# Fitting a nanobody to an acidic patch on 3-dehydroquinate dehydratase

A surface rich in carboxylates is awkward to bind. Glutamate and aspartate are comfortable in water, and a partner that covers them must replace the interactions they lose. This site on 3-dehydroquinate dehydratase from Pyrococcus abyssi spreads such groups over helices and loops, with aromatic side chains among them.

The target sequence: MIATVILADSIKEAIEKIKSSSSDLYELRADSLKDYSKLELLEPYSEKLVVTIRSKDEGGFKELSDEKRLELYSKFLEIKPRYVDVEFRSKIKDEVMEIAKRVGSRVILSYHNFRETPPFGVLYNLLEDMESEGADIVKIVTHASSPKDNIRIIRLYEFADNLIAFCMGSKGKISRIFSSMYSPITYVALDKKAAPGQLTLEELRVILKILGEGR

The starting nanobody: QVQLVETGGGLVQPGGSLRLSCTASGFTSDGGRMNWVRQAPGKGLEWLSGITILRGRTSYADSVKGRFTISRDNAKNTLYLQMNSLQPDDTAVYFCARALKLGRWGNLGSLDYWGQGTQVTVSS

Computed backbone of the complex, before any changes:
Amino acid sequence: MIATVILADSIKEAIEKIKSSSSDLYELRADSLKDYSKLELLEPYSEKLVVTIRSKDEGGFKELSDEKRLELYSKFLEIKPRYVDVEFRSKIKDEVMEIAKRVGSRVILSYHNFRETPPFGVLYNLLEDMESEGADIVKIVTHASSPKDNIRIIRLYEFADNLIAFCMGSKGKISRIFSSMYSPITYVALDKKAAPGQLTLEELRVILKILGEGR
Amino acid sequence: QVQLVETGGGLVQPGGSLRLSCTASGFTSDGGRMNWVRQAPGKGLEWLSGITILRGRTSYADSVKGRFTISRDNAKNTLYLQMNSLQPDDTAVYFCARALKLGRWGNLGSLDYWGQGTQVTVSS
Repeated sequence: MIATVILADSIKEAIEKIKSSSSDLYELRADSLKDYSKLELLEPYSEKLVVTIRSKDEGGFKELSDEKRLELYSKFLEIKPRYVDVEFRSKIKDEVMEIAKRVGSRVILSYHNFRETPPFGVLYNLLEDMESEGADIVKIVTHASSPKDNIRIIRLYEFADNLIAFCMGSKGKISRIFSSMYSPITYVALDKKAAPGQLTLEELRVILKILGEGR
Repeated sequence: QVQLVETGGGLVQPGGSLRLSCTASGFTSDGGRMNWVRQAPGKGLEWLSGITILRGRTSYADSVKGRFTISRDNAKNTLYLQMNSLQPDDTAVYFCARALKLGRWGNLGSLDYWGQGTQVTVSS
């Protein structure tokens, strides 16, 4: 499935962006929102929503207390989005996962390393730890300091089927392409790239056509 | 040639203990998980416990948690199941199984290789 990343200041703007595009899923980066009022208007889109309130420590747009993040997660989970994304290292992880299980939303358990791509043994241990939490999808994102970093992150796919794994940065683009072939969800930018090395929907469609993956 | 061989089954009294062993051979990969699964007479397969091969992380089904302990001897490539406080409804054929990949615990469809099983009978 392809997920278009939605950045918006308000719920109304988020909906306008969702309606202006054609995607399997929409990741609402709710940490981008300046106004959370009327979030119930998202309910018609809930089956296609991935709700992410990214922590500042893992690349979020704003500083939010654990209490505020949990409150926002609880409110978004009332509309029963298809997925919720919460960080493996977050202190509120267990509480968010418990609420998601109760309402029938699936969990993406995520980890971001913005500085480097660790040795494979460290990555494998991280995968093993994250898989033990009972999430529906494990997401491991690192930073490529060199093109060889892509090889280490891609190797994780030998050991898991419910995995999203790639490198951020311009040197990590190969791992994003590889991830699009083997991951349950591939993230794309709507029309303006949100992060270095991120693919647009059009770029991904061209690449998948060349690879013979359809679309 | 890949092989899983279970041993240590037998007859035990209610409240008793038993330790099952599973010797693995012929595997070319070090990753993934080892598992114990049982099948009671006239019933389906029940996943009991698993352990990750590289770091030894464990998981248990609620039905056996606190009574059964999974462990592994890396040097001998041998998997163990210590079963305590056994009751008649623990009577089953016990299987050792290998998953080549990580994933959700208790997914029987992810188990790639199976042993032949060993009979455990709990009866007075």

Every structure and binding outcome described here is computed, not measured. Each mutant is compared with the parent sequence, the best design up to that point. Numbering runs sequentially along each chain, without an antibody scheme.

At the start, the nanobody's CDR2 loop meets the target helix carrying Y124, N125, E128 and D129. CDR1 also reaches Y124, while CDR3 extends from that helix to the target's F159 and D161.

## T to H at position 52 and L to R at position 54

With these two CDR2 mutations, predicted binding is essentially unchanged. T52 hydrogen-bonds to the target's E128, whereas histidine gives up that bond and lies across E128, E131 and S132. L54 rests against the target's Y124, which arginine only grazes, and the backbone bond from binder G32 to Y124 disappears. Wider contact may offset the lost bonds. Neither mutation is kept.

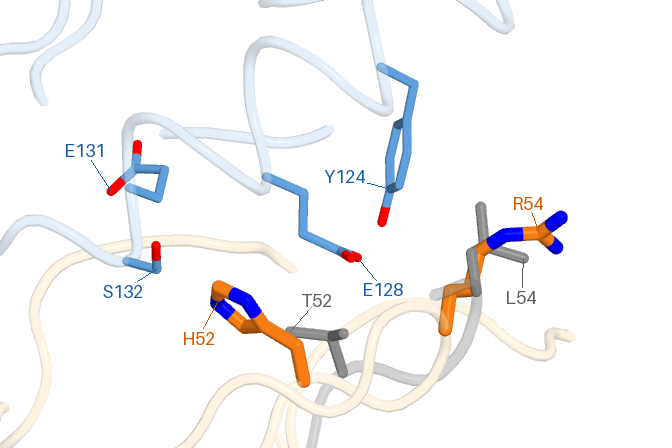
T to H at position 52 and L to R at position 54, with old side chains gray, new ones orange, and target Y124, E128, E131 and S132 blue. These views use one predicted model apiece and draw its polar contacts as dashes; the text follows the consensus of the predictions, so the two can differ.

## R to H at position 55

This CDR2 mutation is predicted to be harmless. Arginine forms a salt bridge with target D129 and a hydrogen bond to the backbone of N125. Histidine instead hydrogen-bonds to N125 and E128 and touches Y124, while the binder's R57 gains a salt bridge with E128. It looks like an even trade of polar contacts, and the parent keeps R55.

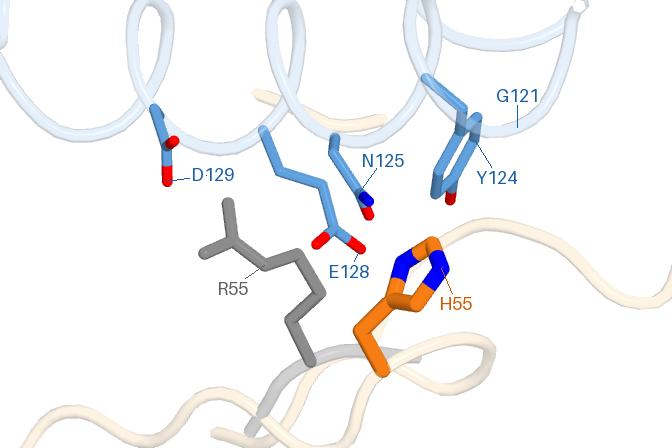
R to H at position 55, beside target Y124, N125, E128 and D129.

## W to P at position 105

Predicted affinity rises when proline replaces this CDR3 tryptophan. For all its size, tryptophan hardly reaches the target's S132, but proline sits against it. The binder's R104 also settles onto target G134, and its R55 onto D129, although its K101 packs less closely with D161. Proline restricts the backbone, so it may favor a loop shape that suits this surface. The mutation joins the parent sequence.

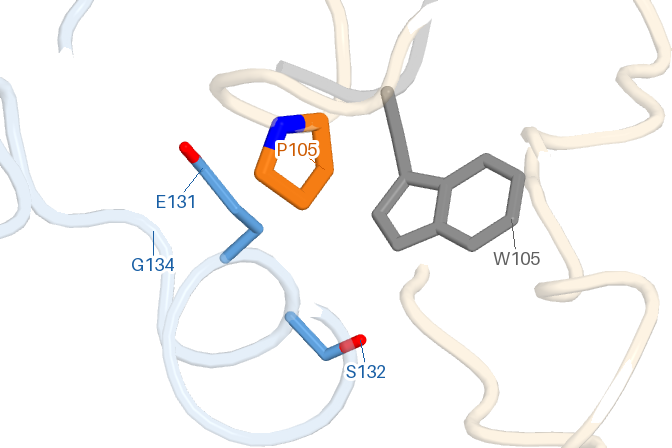
W to P at position 105, near target E131, S132 and G134.

## G to H at position 31

Histidine at this CDR1 position is predicted to be highly advantageous. Glycine, having no side chain, only brushes the target's Y124. Histidine lies against both Y124 and F159, and contacts elsewhere stay as they were. The likely benefit is that its ring covers aromatic surface that glycine leaves unused. H31 is carried forward.

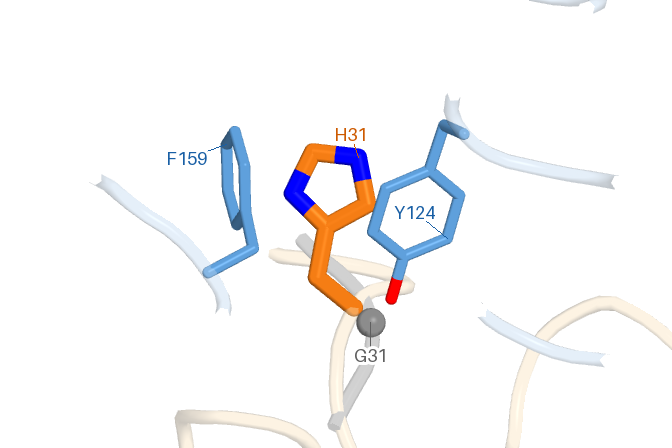
G to H at position 31, with target Y124 and F159.

## L to Y at position 102

Predicted binding is sharply reduced by this CDR3 mutation. Leucine nestles among the target's Y124, L127, E128 and E131, and its backbone hydrogen-bonds to that of F159. Tyrosine keeps the backbone bond and adds hydrogen bonds to Y124 and E128, but loses L127. The binder's G32 and L54 also lose backbone hydrogen bonds to the target, even as R55 gains polar contacts.

The larger, more polar ring probably fits poorly and displaces the neighboring loops, a cost that new hydrogen bonds need not repay. Leucine stays.

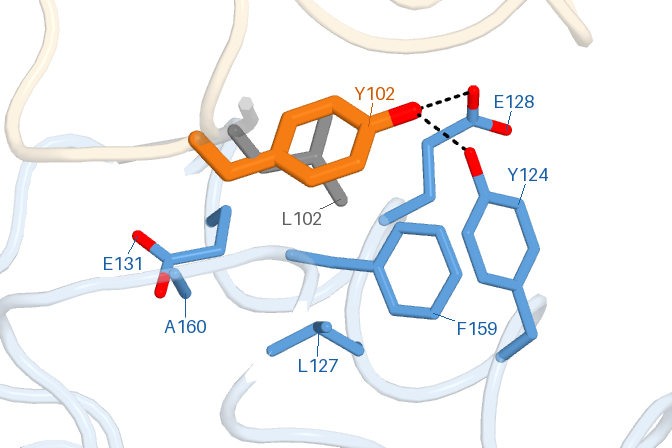
L to Y at position 102, among target Y124, L127, E128, E131 and F159.

## L to T at position 100

Threonine at this CDR3 position is predicted to be tolerated. Neither residue makes lasting contact with the target, which may be why a smaller, more polar side chain matters so little. The binder's P105 picks up contact with target E131 to no clear benefit, and the parent retains leucine.

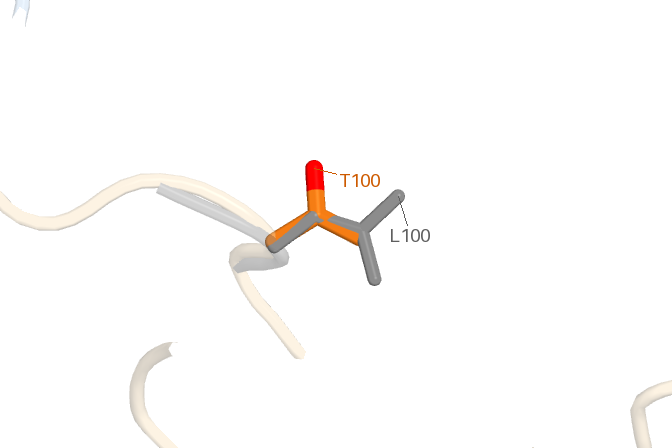
L to T at position 100, with no target residue close enough to draw.

## S to L at position 29 and L to R at position 54

Together, these mutations are predicted to be helpful. Position 29, in CDR1, has no stable target contact as either serine or leucine. In CDR2, R54 preserves leucine's contact with target Y124 and its backbone hydrogen bond to E128, and now packs against E128 as well.

A long, positively charged side chain is a plausible match for an aromatic ring beside a glutamate. Still, neither mutation is tested alone, and R54 brought no gain when paired with H52, so the credit cannot be assigned. Both enter the parent sequence.

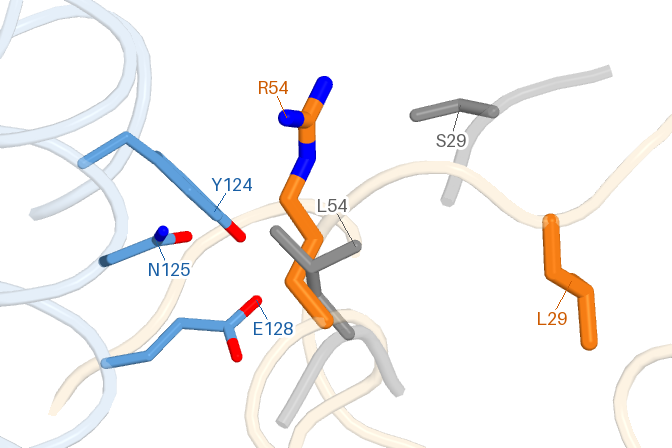
S to L at position 29 and L to R at position 54, with target Y124, N125 and E128.

## R to N at positions 54 and 55

Predicted affinity falls steeply when both CDR2 arginines become asparagine. In the parent they cover the target's Y124, N125, E128 and D129, with R55 forming a salt bridge to D129. The mutant cannot be placed reliably on the target, so its contacts are unknown. Losing both reach and positive charge over an acidic helix is a reasonable explanation, though the two positions cannot be separated. The arginines remain.

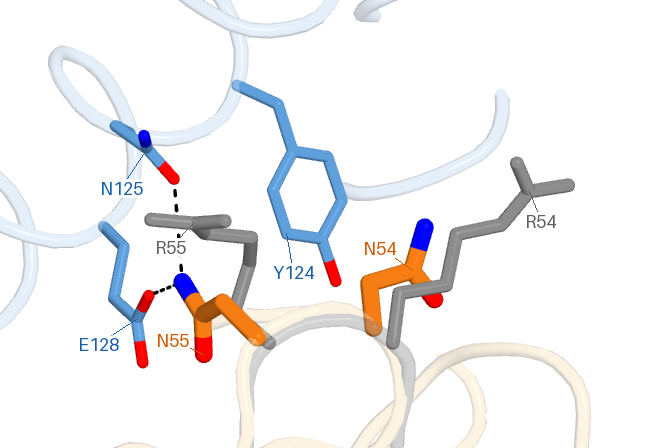
R to N at positions 54 and 55, with the old binder laid onto the new pose near target Y124, N125 and E128.

## I to K at position 53

This CDR2 mutation is predicted to be severely damaging. Isoleucine makes only glancing contact with target E128, and the lysine mutant has no trustworthy bound arrangement, so the contacts do not explain the loss. I53 may support the shape of its loop, and it is retained. Adding positive charge near an acidic surface is no guarantee of improvement.

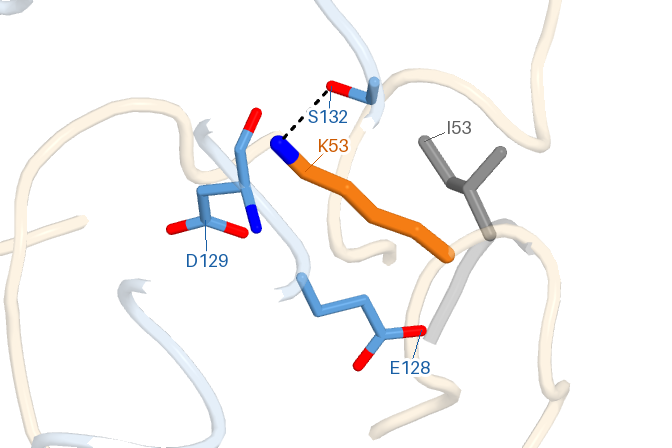
I to K at position 53, with the old binder overlaid on the new pose beside target E128, D129 and S132.

## G to N at position 103

Asparagine here in CDR3 leaves predicted binding about where it was. Glycine skims the target's E131 and N162, while asparagine rests on D161 and hydrogen-bonds to its side chain and backbone. Meanwhile, the binder's R33 loses its bond to the backbone of target E131. The gains and the loss may cancel, and the mutation is not adopted.

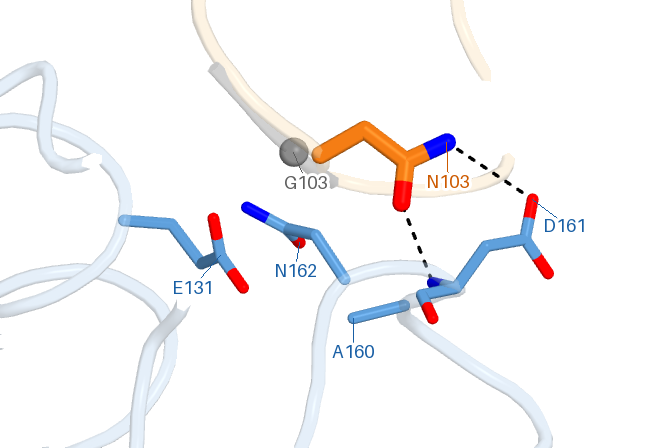
G to N at position 103, near target E131, D161 and N162.

## R to Y at position 104

Swapping this CDR3 arginine for tyrosine is predicted to be harmful. Both residues lie against G134 in a target loop, but only arginine forms a salt bridge with D136. New contacts appear elsewhere, including a salt bridge from binder D62 to the target's K101, yet they apparently fail to make up for the lost charge pair. R104 stays.

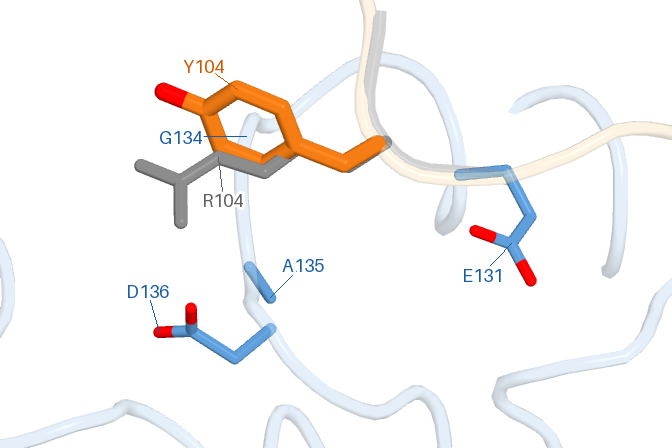
R to Y at position 104, beside target G134, A135 and D136.

## K to H at position 101

Predicted binding is reduced with histidine at this CDR3 position. The binder's lysine lies along target F159 and D161 and forms a salt bridge with the latter. Histidine touches both and adds a hydrogen bond to the backbone of E158, but the salt bridge is gone. Being mostly uncharged at neutral pH, it is probably a poorer partner for aspartate. The parent keeps lysine.

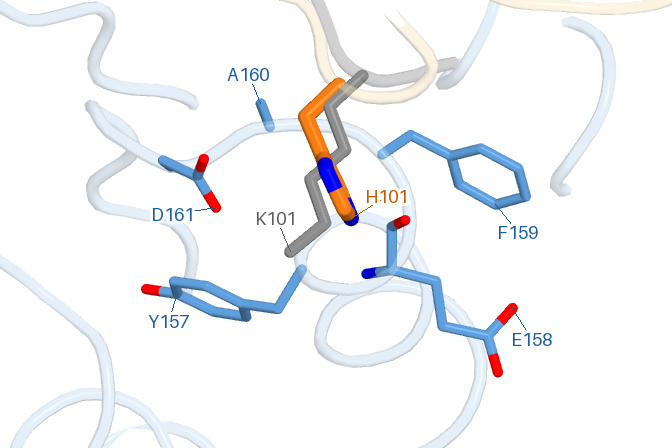
K to H at position 101, with target E158, F159 and D161.

## R to T at position 57

Predicted affinity holds steady after this CDR2 mutation. Threonine replaces arginine's salt bridge to target D129 with a hydrogen bond and maintains contact with S132. The charge may be dispensable because the binder's R55 already pairs with D129. With no clear gain, the parent sequence is unchanged.

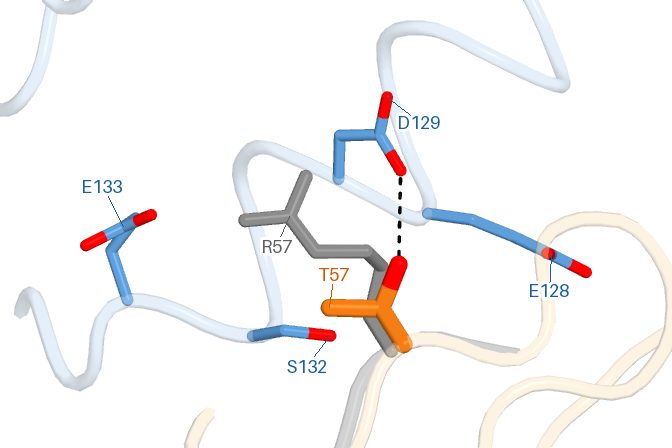
R to T at position 57, near target D129 and S132.

## G to F at position 32

Phenylalanine at this CDR1 position is predicted to be very harmful. G32 hydrogen-bonds through its backbone to the target's Y124, and the mutant yields no dependable model of the complex. A bulky ring may block that close approach, or the loop may need a backbone conformation that favors glycine. G32 is retained.

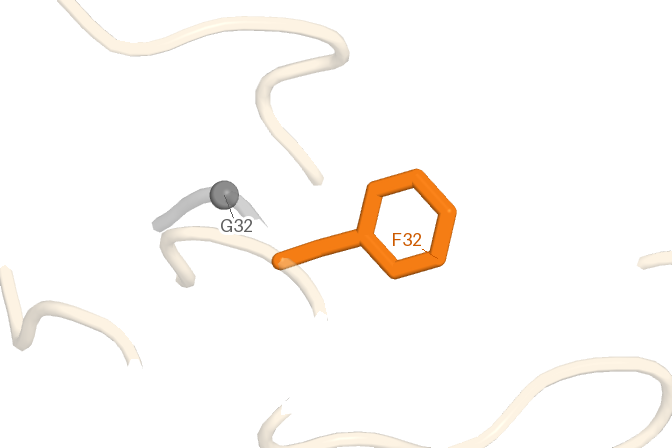
G to F at position 32, with the old binder laid onto the new pose and no target residue close enough to draw.

## H to G at position 31

Returning this CDR1 position to glycine makes predicted affinity fall sharply. Contact with target F159 vanishes and little remains with Y124. The binder's R54 and R55 also lose packing against target E128 and D129, respectively. This agrees with the earlier gain from histidine and suggests that the ring helps seat CDR2 too. Histidine stays.

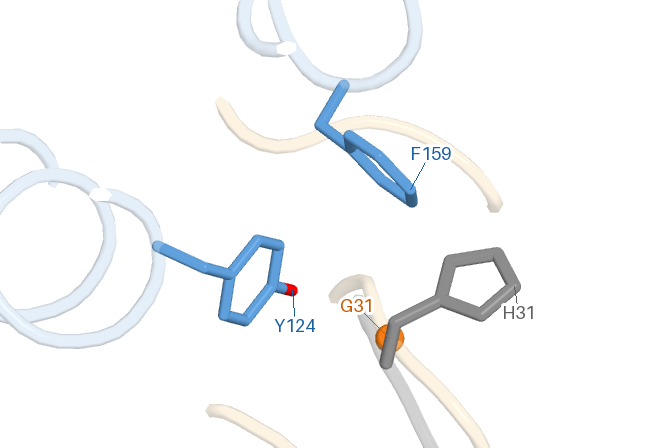
H to G at position 31, beside target Y124 and F159.

## H to Y at position 31

Tyrosine at the same position is predicted to be tolerated, with no clear advantage. Like histidine it covers target Y124 and F159, and it also reaches F120. CDR3 gains contacts around the target's F159, but binder R33 loses its bond to E131 and binder R54 its packing on E128. The comparison of glycine, histidine and tyrosine suggests that having a ring matters more than which of these rings it is. The parent keeps H31.

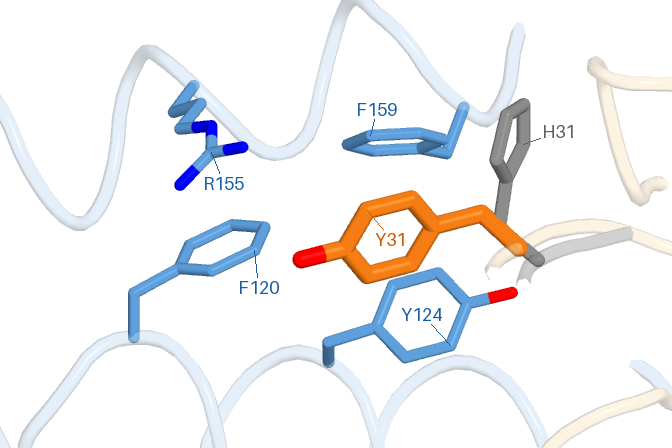
H to Y at position 31, among target F120, Y124 and F159.

## The final design and what this target favors

The best design carries S to L at position 29, G to H at position 31, L to R at position 54 and W to P at position 105. Its predicted binding is greatly improved over the start, and its interface is modelled with confidence.

Its sequence: QVQLVETGGGLVQPGGSLRLSCTASGFTLDHGRMNWVRQAPGKGLEWLSGITIRRGRTSYADSVKGRFTISRDNAKNTLYLQMNSLQPDDTAVYFCARALKLGRPGNLGSLDYWGQGTQVTVSS

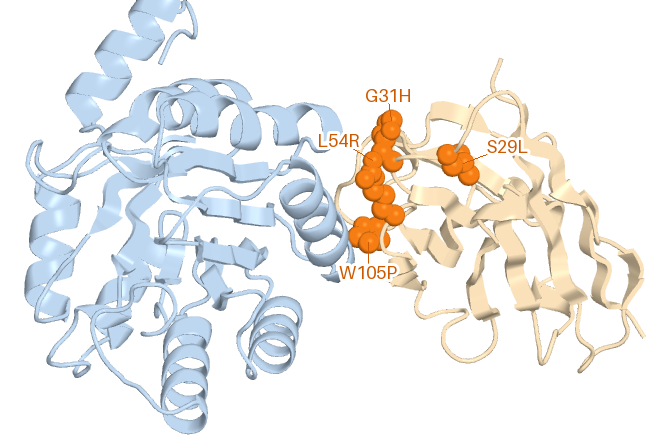
The whole final complex, with the target pale blue, the binder pale orange and the mutated side chains as orange spheres.

The predictions favor a binder that covers the target's nonpolar surface closely. That means histidine or tyrosine at position 31 against Y124 and F159, glycine at 32 for the backbone bond to Y124, and leucine at 102 reaching L127. Proline is preferred to tryptophan at 105, beside the target's S132.

Around that core, they favor well-placed positive charges: binder K101 with target D161, binder R104 with target D136, and the arginines at 54 and 55 along the acidic helix. Position 55 also accepts histidine, and 57 accepts threonine, each supplying hydrogen bonding in place of a salt bridge.

The changes to avoid, by these predictions, are bulky rings at 32 or 102, glycine at 31, lysine at 53, asparagine at both 54 and 55, and loss of the charge at 101 or 104.